A single tyrosine, set in a helix, lay at the heart of the site on this target, a RelE/ParE family toxin from a type II toxin-antitoxin system. The starting nanobody surrounded it with nonpolar side chains and hydrogen bonds, mostly from CDR2, and also reached two glutamates on a second helix.

Target sequence: MAELNFHPSIYQEVQEAYSWYEQQAAGLGEVFIGELEAACESIRSLPETWPKFGKRTRRFLLTKFPYAVVYTPSTSTCHVVAVELNRFAVASKPGSFPRDQVD

Starting nanobody: EVQLVESGGGVVQPGRSLRLSCAASGFTFRGNIMHWVRQAPGKGLEWIGNILGSVIKDYNPSLKSLVTISRDDSTNTLYLQMNSLRAEDTAIYYCARESFGDYSTDVNDFDSWGKGTLVTVSS

Co-folded model of the target and the binder:
Amino acid sequence: MAELNFHPSIYQEVQEAYSWYEQQAAGLGEVFIGELEAACESIRSLPETWPKFGKRTRRFLLTKFPYAVVYTPSTSTCHVVAVELNRFAVASKPGSFPRDQVD
Amino acid sequence: EVQLVESGGGVVQPGRSLRLSCAASGFTFRGNIMHWVRQAPGKGLEWIGNILGSVIKDYNPSLKSLVTISRDDSTNTLYLQMNSLRAEDTAIYYCARESFGDYSTDVNDFDSWGKGTLVTVSS
């Protein structure tokens, strides 16, 4: 199994998403974290099987949430570089998901 | 009220392993970034590592090969596993909670601390 390392920005991305989902419904952030953890375990177990996304990155799409885990496999470690909106949001514009922009 | 209580410290021989516990209450444990920090005699605070959920972790590079942070959500308990202990690992070990929404890993931004548990590595 590969080791996972997380870019520091992941903490903010995940905590912001958790907080937003908890504001929508109590417990929904817990479900989000649980699915994210399962995704990380899948990446750790089989780091070379998930779809290529960029030149050196691969992408694991969450099932119940419009988020993807973007990571770079390397020798014995996978570097998680983003937890971000799925390909529809990536194809549009960064920051179009309204979790932090409610006015 | 937020409470963090460390336990598991004591005197241990060099080369041995030790697991510290931090019992958490009064907040939503899984959604908060939790940290381990230590202070050796006569030294400043040294950050050991953090965890968000059960798999998102980072460690002080100088300690990464010696420590593992984990948690048990069913008991709201944070763990620090330390291996191959050395005399220089003698310190008071603290668990701490990072302020929600501040997005910082600076120890000055941790809003809740335990009282610490002393680990002495000695023959």
């Amino acid at each position: 199994m590969a080791e996972l390392n997380f870019h520091p920005s992941i903490y903010q991305e995940v905590q912001e998403a958790y907080s937003w989902y908890e504001q929508q419904a109590a417990g929904l952030g817990e479900v989000f974290i649980g699915e994210l953890e399962a995704a990380c375990e899948s990446i750790r177990s089989l780091p070379e099987t998930w779809p290529k996304f960029g030149k050196r990155t691969r992408r694991f799409l969450l099932t119940k949430f419009p988020y993807a885990v973007v990571y770079t496999p390397s020798t014995s470690t996978c570097h998680v570089v983003a937890v971000e909106l799925n390909r529809f949001a990536v194809a549009s514009k960064p920051g179009s998901f309204p979790r932090d922009q409610v006015d | 009220e937020v409470q963090l209580v460390e336990s598991g410290g004591g005197v241990v021989q060099p080369g041995r392993s030790l697991r510290l516990s931090c019992a958490a209450s009064g907040f939503t444990f899984r959604g908060n970034i939790m940290h381990w920090v230590r202070q050796a005699p006569g030294k400043g605070l040294e950050w050991i590592g953090n965890i968000l959920g059960s798999v998102i972790k980072d460690y002080n590079p100088s300690l990464k090969s010696l420590v593992t942070i984990s948690r048990d959500d069913s008991t709201n308990t944070l763990y620090l596993q330390m291996n191959s202990l050395r005399a220089e690992d003698t310190a008071i070990y603290y668990c701490a909670r990072e302020s929600f929404g501040d997005y910082s890993t600076d120890v000055n931004d941790f809003d809740s601390w335990g009282k610490g548990t002393l680990v002495t590595v000695s023959s």

All structures and outcomes were computed rather than measured, by comparing how well the predicted interfaces rated. Residues are numbered sequentially along each chain, not by an antibody scheme. Each round mutated the best design so far, called the template.

## Round 1: T28F/R30K/K57V

T28F/R30K/K57V came out behind the starting design in the prediction. The binder's Arg30 had formed salt bridges with target Glu30 and Glu37, Lys57 had made a backbone hydrogen bond to target Tyr11, and Thr28 had only grazed the surface. The variant could not be placed reliably, so no single mutation could be blamed.

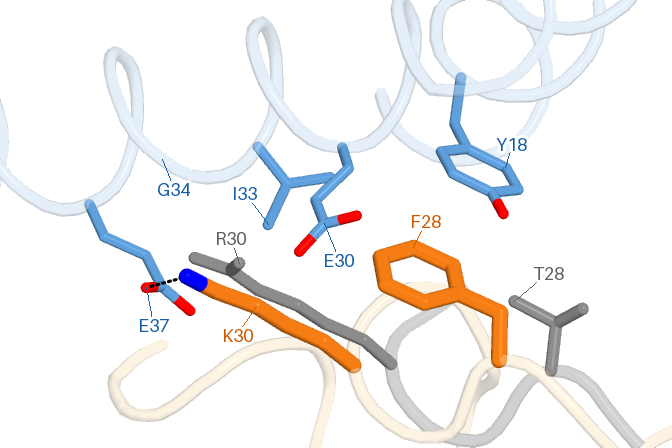
R30K and T28F near target Tyr18, Glu30, Ile33 and Glu37, with old side chains gray, new ones orange and target residues blue. Here and below, any dashes link polar atoms that lie close in one sampled model; some don't hold up in repeat predictions, and the text doesn't count them.

## Round 2: F100Y

F100Y finished level with the template and was not kept. In CDR3, Phe100 had rested against target Gln15 and Ser19. Tyrosine hydrogen-bonded to Ser19 and the Gln15 backbone but stopped packing against Gln15, apparently an even trade.

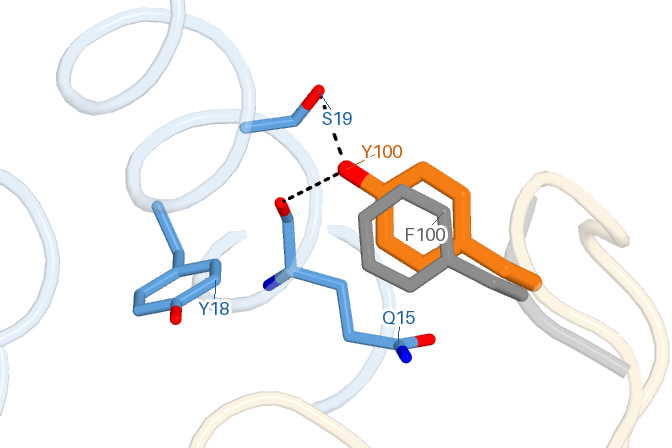
F100Y beside target Gln15, Tyr18 and Ser19.

## Round 3: N32P/I33T/D58I

The prediction put N32P/I33T/D58I behind. The binder's Ile33 had covered target Tyr11 and Gln15, Asp58 had made a backbone hydrogen bond to that tyrosine, and Asn32 was marginal. Proline may have strained CDR1, or threonine thinned its nonpolar cover, but there was no dependable pose to check.

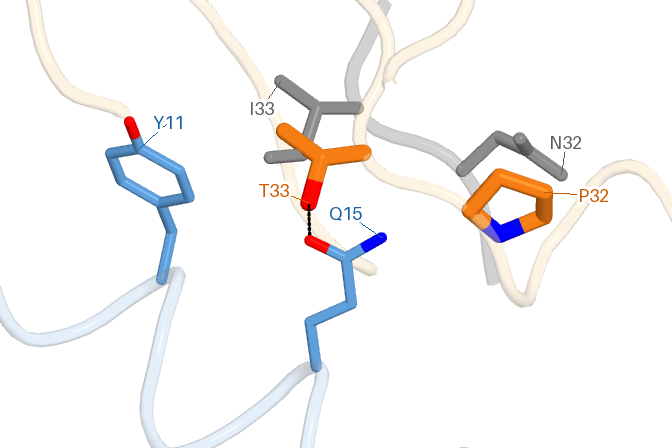
I33T and N32P with target Tyr11 and Gln15.

## Round 4: S54K/F100L/D102T

S54K/F100L/D102T came out ahead and became the template. The binder's Lys54 kept serine's backbone hydrogen bond to target Glu37 and replaced its side-chain bond with packing. Leu100 lost phenylalanine's contacts, while Thr102 just brushed target Gln15. Adding a lysine and removing an aspartate may have suited this acidic site, though the contacts offered no clear explanation.

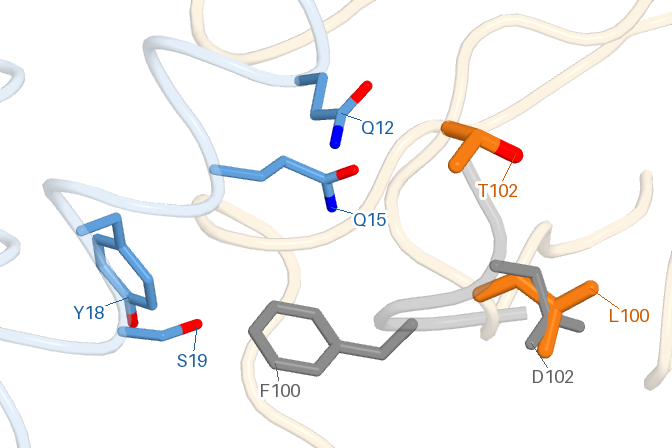
F100L and D102T near target Gln12, Gln15, Tyr18 and Ser19.

## Round 5: G53F

On its own, G53F moved the design ahead and was carried forward. Glycine in this CDR2 position had scarcely reached target Ile33 and Glu37, whereas phenylalanine lay against Val14, Tyr18 and Ile33, spanning both helices. The binder's Arg30 lost its packing on target Ile33 and its salt bridge to Glu37, but covering the hydrophobic patch seemed worth more.

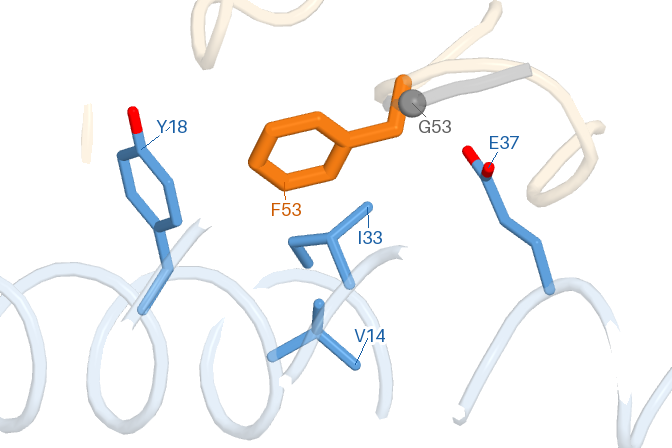
G53F among target Val14, Tyr18, Ile33 and Glu37.

## Round 6: R30N/F53W/I56M

R30N/F53W/I56M fell behind the new template. The binder's Trp53 met the same residues as phenylalanine, and Met56 kept isoleucine's partners while adding target Ile10 and a backbone hydrogen bond to Tyr11. Short, neutral Asn30, however, gave up the salt bridge to target Glu30, the most visible loss though not an isolated cause.

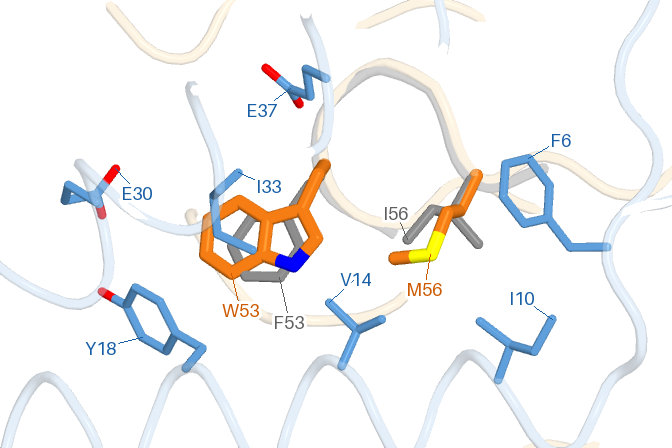
I56M and F53W with target Phe6, Ile10, Val14, Tyr18 and Ile33.

## Round 7: I33L/L52I/I56D

I33L/L52I/I56D landed far behind. All three original side chains had packed around target Tyr11, with the binder's Ile56 also touching target Phe6 and Val14. Burying a charged aspartate there would be expected to cost the most, but the variant had no trustworthy pose, and the two shape changes may also have mattered.

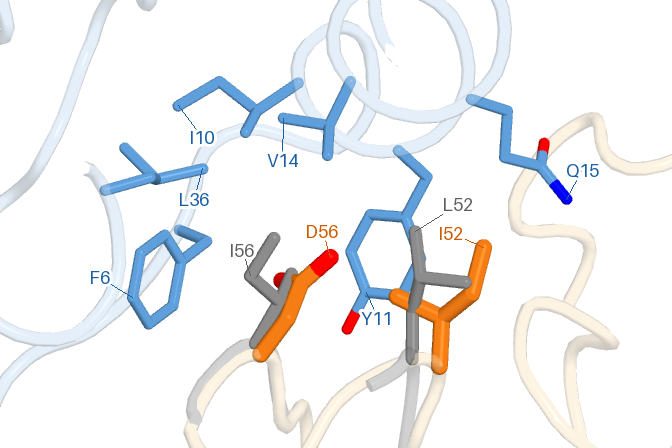
I56D and L52I, laid onto the earlier design's pose, near target Phe6, Tyr11, Val14 and Gln15.

## Round 8: F53N

With F53N, the design dropped behind. Asparagine still touched target Ile33 but left Val14 and Tyr18. Neighbouring contacts shifted too: the binder's Lys54 gained a salt bridge to target Glu37, while Val55 lost target Cys40. A small polar amide was probably a poor substitute for the ring on this nonpolar patch.

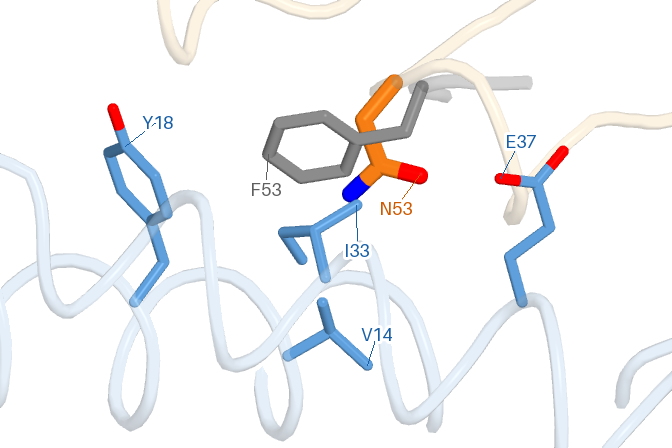
F53N among target Val14, Tyr18, Ile33 and Glu37.

## Round 9: R30H/L100D/Y103I

R30H/L100D/Y103I trailed by a wide margin in the prediction. The binder's His30 contacted target Tyr18 and Glu30, with a hydrogen bond replacing the salt bridge. Asp100 found no stable partner, and Ile103 retained target Pro8 and Tyr11 while adding Ser9. A more negative binder may have suited the site poorly, but the contacts hardly explained so large a drop.

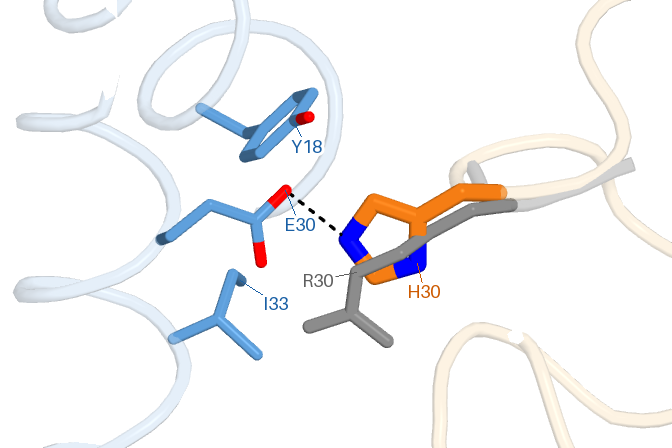
R30H beside target Tyr18, Glu30 and Ile33.

## Round 10: I56L/D58E/L100I

I56L/D58E/L100I made no appreciable difference, and the template stood. The binder's Leu56 held target Phe6, Tyr11 and Val14 and added Ile10, suggesting that another aliphatic side chain could serve there. Glu58 lost the backbone hydrogen bond to target Tyr11, Lys54 let go of target Glu37, and position 100 stayed peripheral.

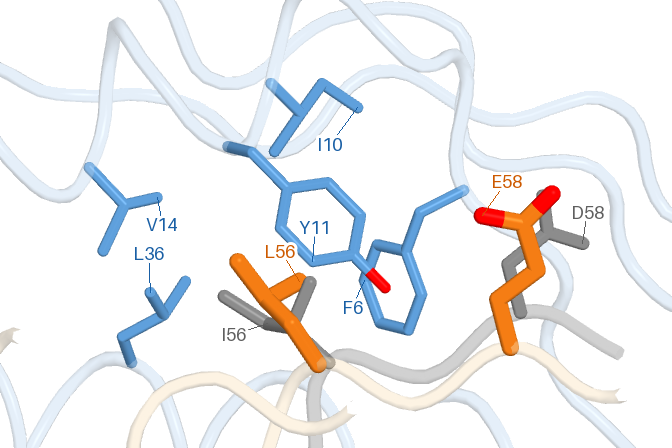
I56L and D58E with target Phe6, Ile10, Tyr11 and Val14.

## Round 11: K54S/V55W/L100F

K54S/V55W/L100F pulled ahead and became the template. The binder's Val55 had touched target Glu37 and Cys40; tryptophan extended to Phe6 and Leu36 as well and hydrogen-bonded to Glu37. A broad ring with a polar NH plausibly suited this mixed surface. The restored Phe100 regained target Gln15 and Ser19, so credit could not go to tryptophan alone, while Ser54 made little contact.

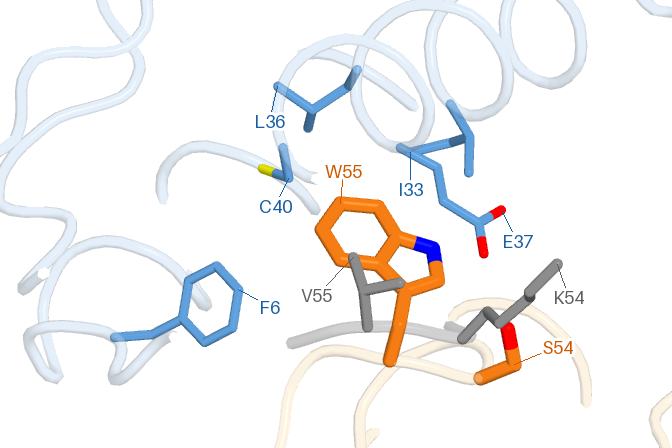
V55W and K54S near target Phe6, Leu36, Glu37 and Cys40.

## Round 12: R30G/N50M/D58S

R30G/N50M/D58S came out far behind. Glycine removed the salt bridge to target Glu30. The binder's Met50 and Ser58 both lay against target Tyr11, but without the hydrogen bonds their predecessors had made. Packing alone apparently could not replace this group of polar interactions.

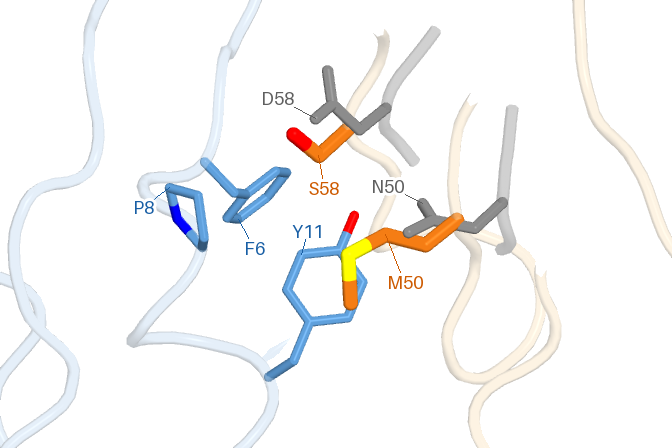
D58S and N50M with target Phe6, Pro8 and Tyr11.

## Round 13: N32Y

N32Y left the prediction essentially unchanged and was not adopted. Asparagine and tyrosine alike only skimmed target Gln15, so the larger side chain appeared to find nothing more to grip.

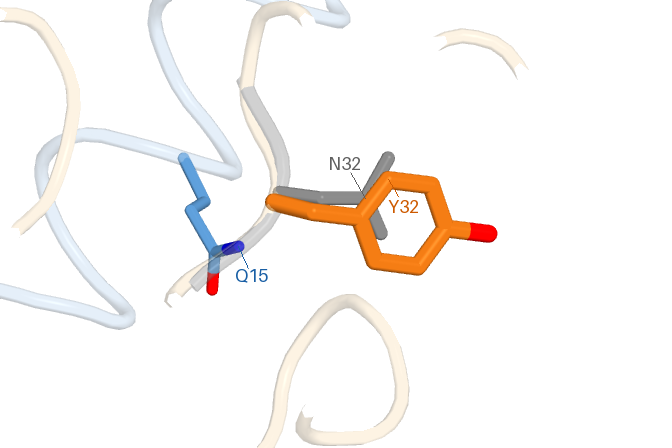
N32Y beside target Gln15.

## Round 14: F53G/S54N/W55V

F53G/S54N/W55V set the design far behind. Without the two CDR2 rings, position 53 stopped packing against target Val14, Tyr18 and Ile33, and position 55 withdrew from target Phe6 and Leu36. A backbone hydrogen bond from the binder's Asn54 and a renewed salt bridge from Arg30, both to target Glu37, evidently did not compensate.

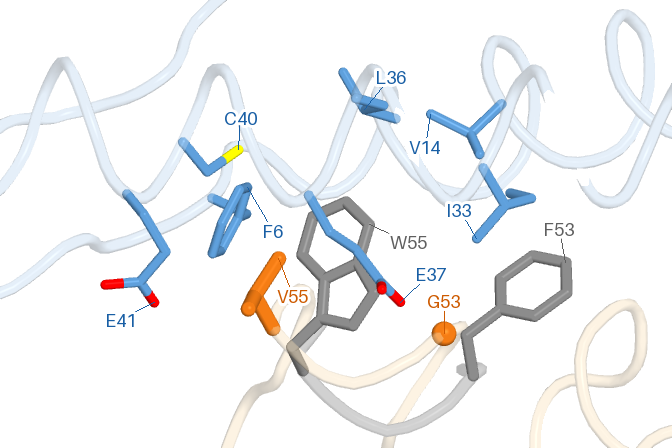
W55V and F53G with target Phe6, Val14, Ile33, Leu36, Glu37 and Cys40.

## Round 15: R30G/F53Y/T102S

The prediction placed R30G/F53Y/T102S a long way behind. The salt bridge to target Glu30 disappeared, and the binder's Tyr53 kept target Val14 and Ile33 but not Tyr18. In CDR3, Ser102 had no lasting contact and Phe100 lost its packing. Several losses coincided, so the cost of the added hydroxyl remained unknown.

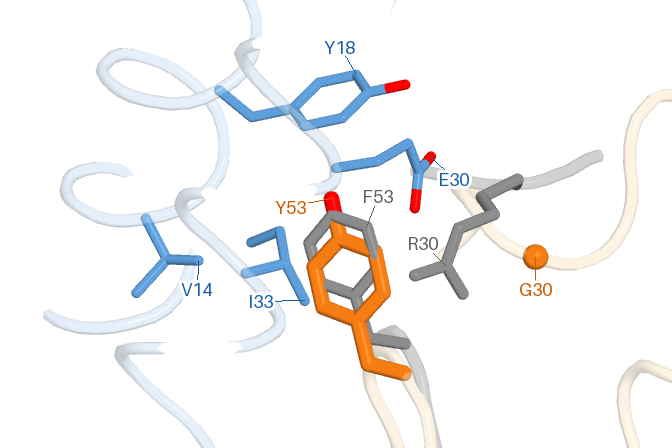
F53Y and R30G near target Val14, Tyr18, Glu30 and Ile33.

## Round 16: F53G

F53G alone fell far behind. Glycine left target Val14 and Tyr18 and hardly reached Ile33, while the binder's Trp55 and Gly101 lost hydrogen bonds. Arg30 recovered its contacts with target Ile33 and Glu37, to little avail. This isolated the value of Phe53, which may also have steadied the surrounding interface.

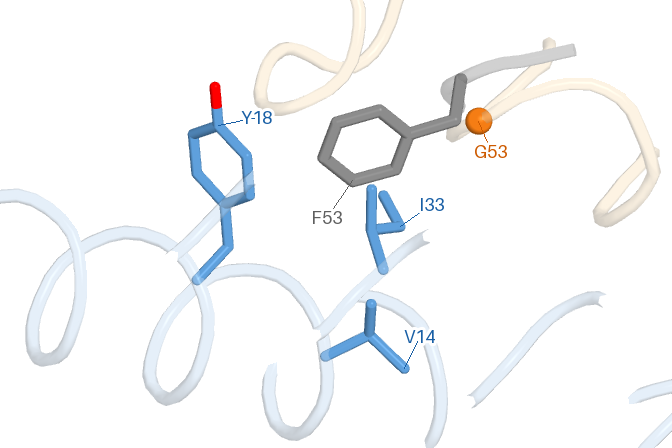
F53G among target Val14, Tyr18 and Ile33.

## Round 17: G31L/F53M/F100S

G31L/F53M/F100S ran about even with the template, which was retained. The binder's Met53 packed only against target Ile33, and Ser100 made no stable contact. Leu31, however, kept the backbone hydrogen bond to target Gln15 and reached Tyr18, perhaps supplying from CDR1 some of the cover lost at position 53.

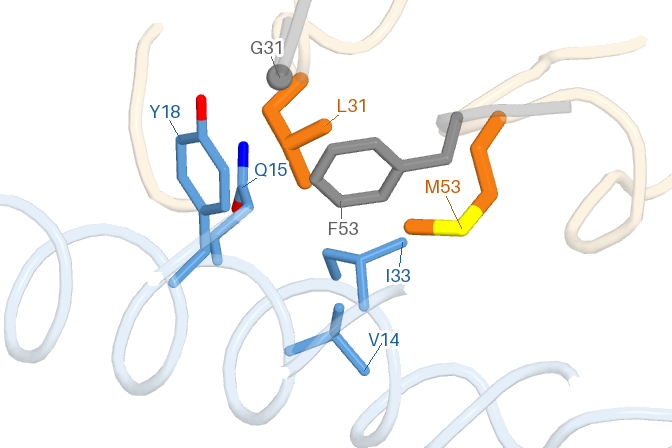
F53M and G31L with target Val14, Gln15, Tyr18 and Ile33.

## The resulting design

The best design was the template from round 11. It differed from the start by G53F/V55W/D102T and came out far ahead of it, with a confidently predicted interface.

Final nanobody: EVQLVESGGGVVQPGRSLRLSCAASGFTFRGNIMHWVRQAPGKGLEWIGNILFSWIKDYNPSLKSLVTISRDDSTNTLYLQMNSLRAEDTAIYYCARESFGTYSTDVNDFDSWGKGTLVTVSS

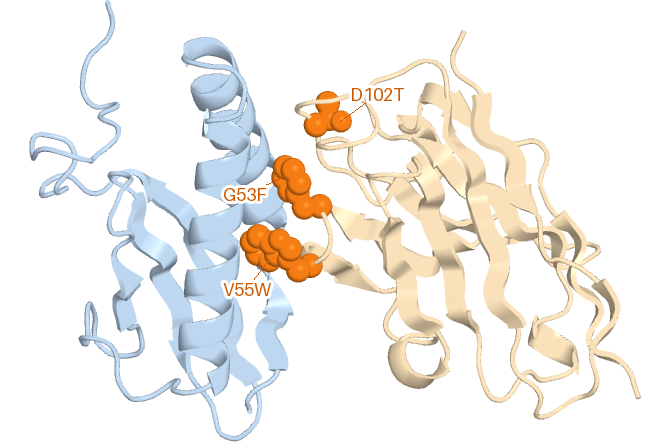
The whole final complex, with the target pale blue, the binder pale orange and the side chains that differ from the start as orange spheres.

## What the target asked of a binder

The predictions favored a hydrophobic CDR2 spanning both target helices. Phe53, against target Val14, Tyr18 and Ile33, had the clearest support from single mutations. Trp55, reaching target Phe6, Leu36, Glu37 and Cys40, was favored as part of a combination. Around target Tyr11, the preferred arrangement was aliphatic side chains at binder positions 33, 52 and 56, with hydrogen bonds from Asn50 and the backbone at 57 and 58. Arg30 supplied a positive charge opposite target Glu30, and every variant replacing it fell behind, though each carried other mutations. Binder position 100 was more forgiving, and position 32 tolerated tyrosine.

The predictions argued against glycine or asparagine at binder position 53. Less directly, they also argued against a charge at 56, stripping the hydrogen bonds to target Tyr11 from both 50 and 58, and shifting the binder's charge toward negative at this acidic site.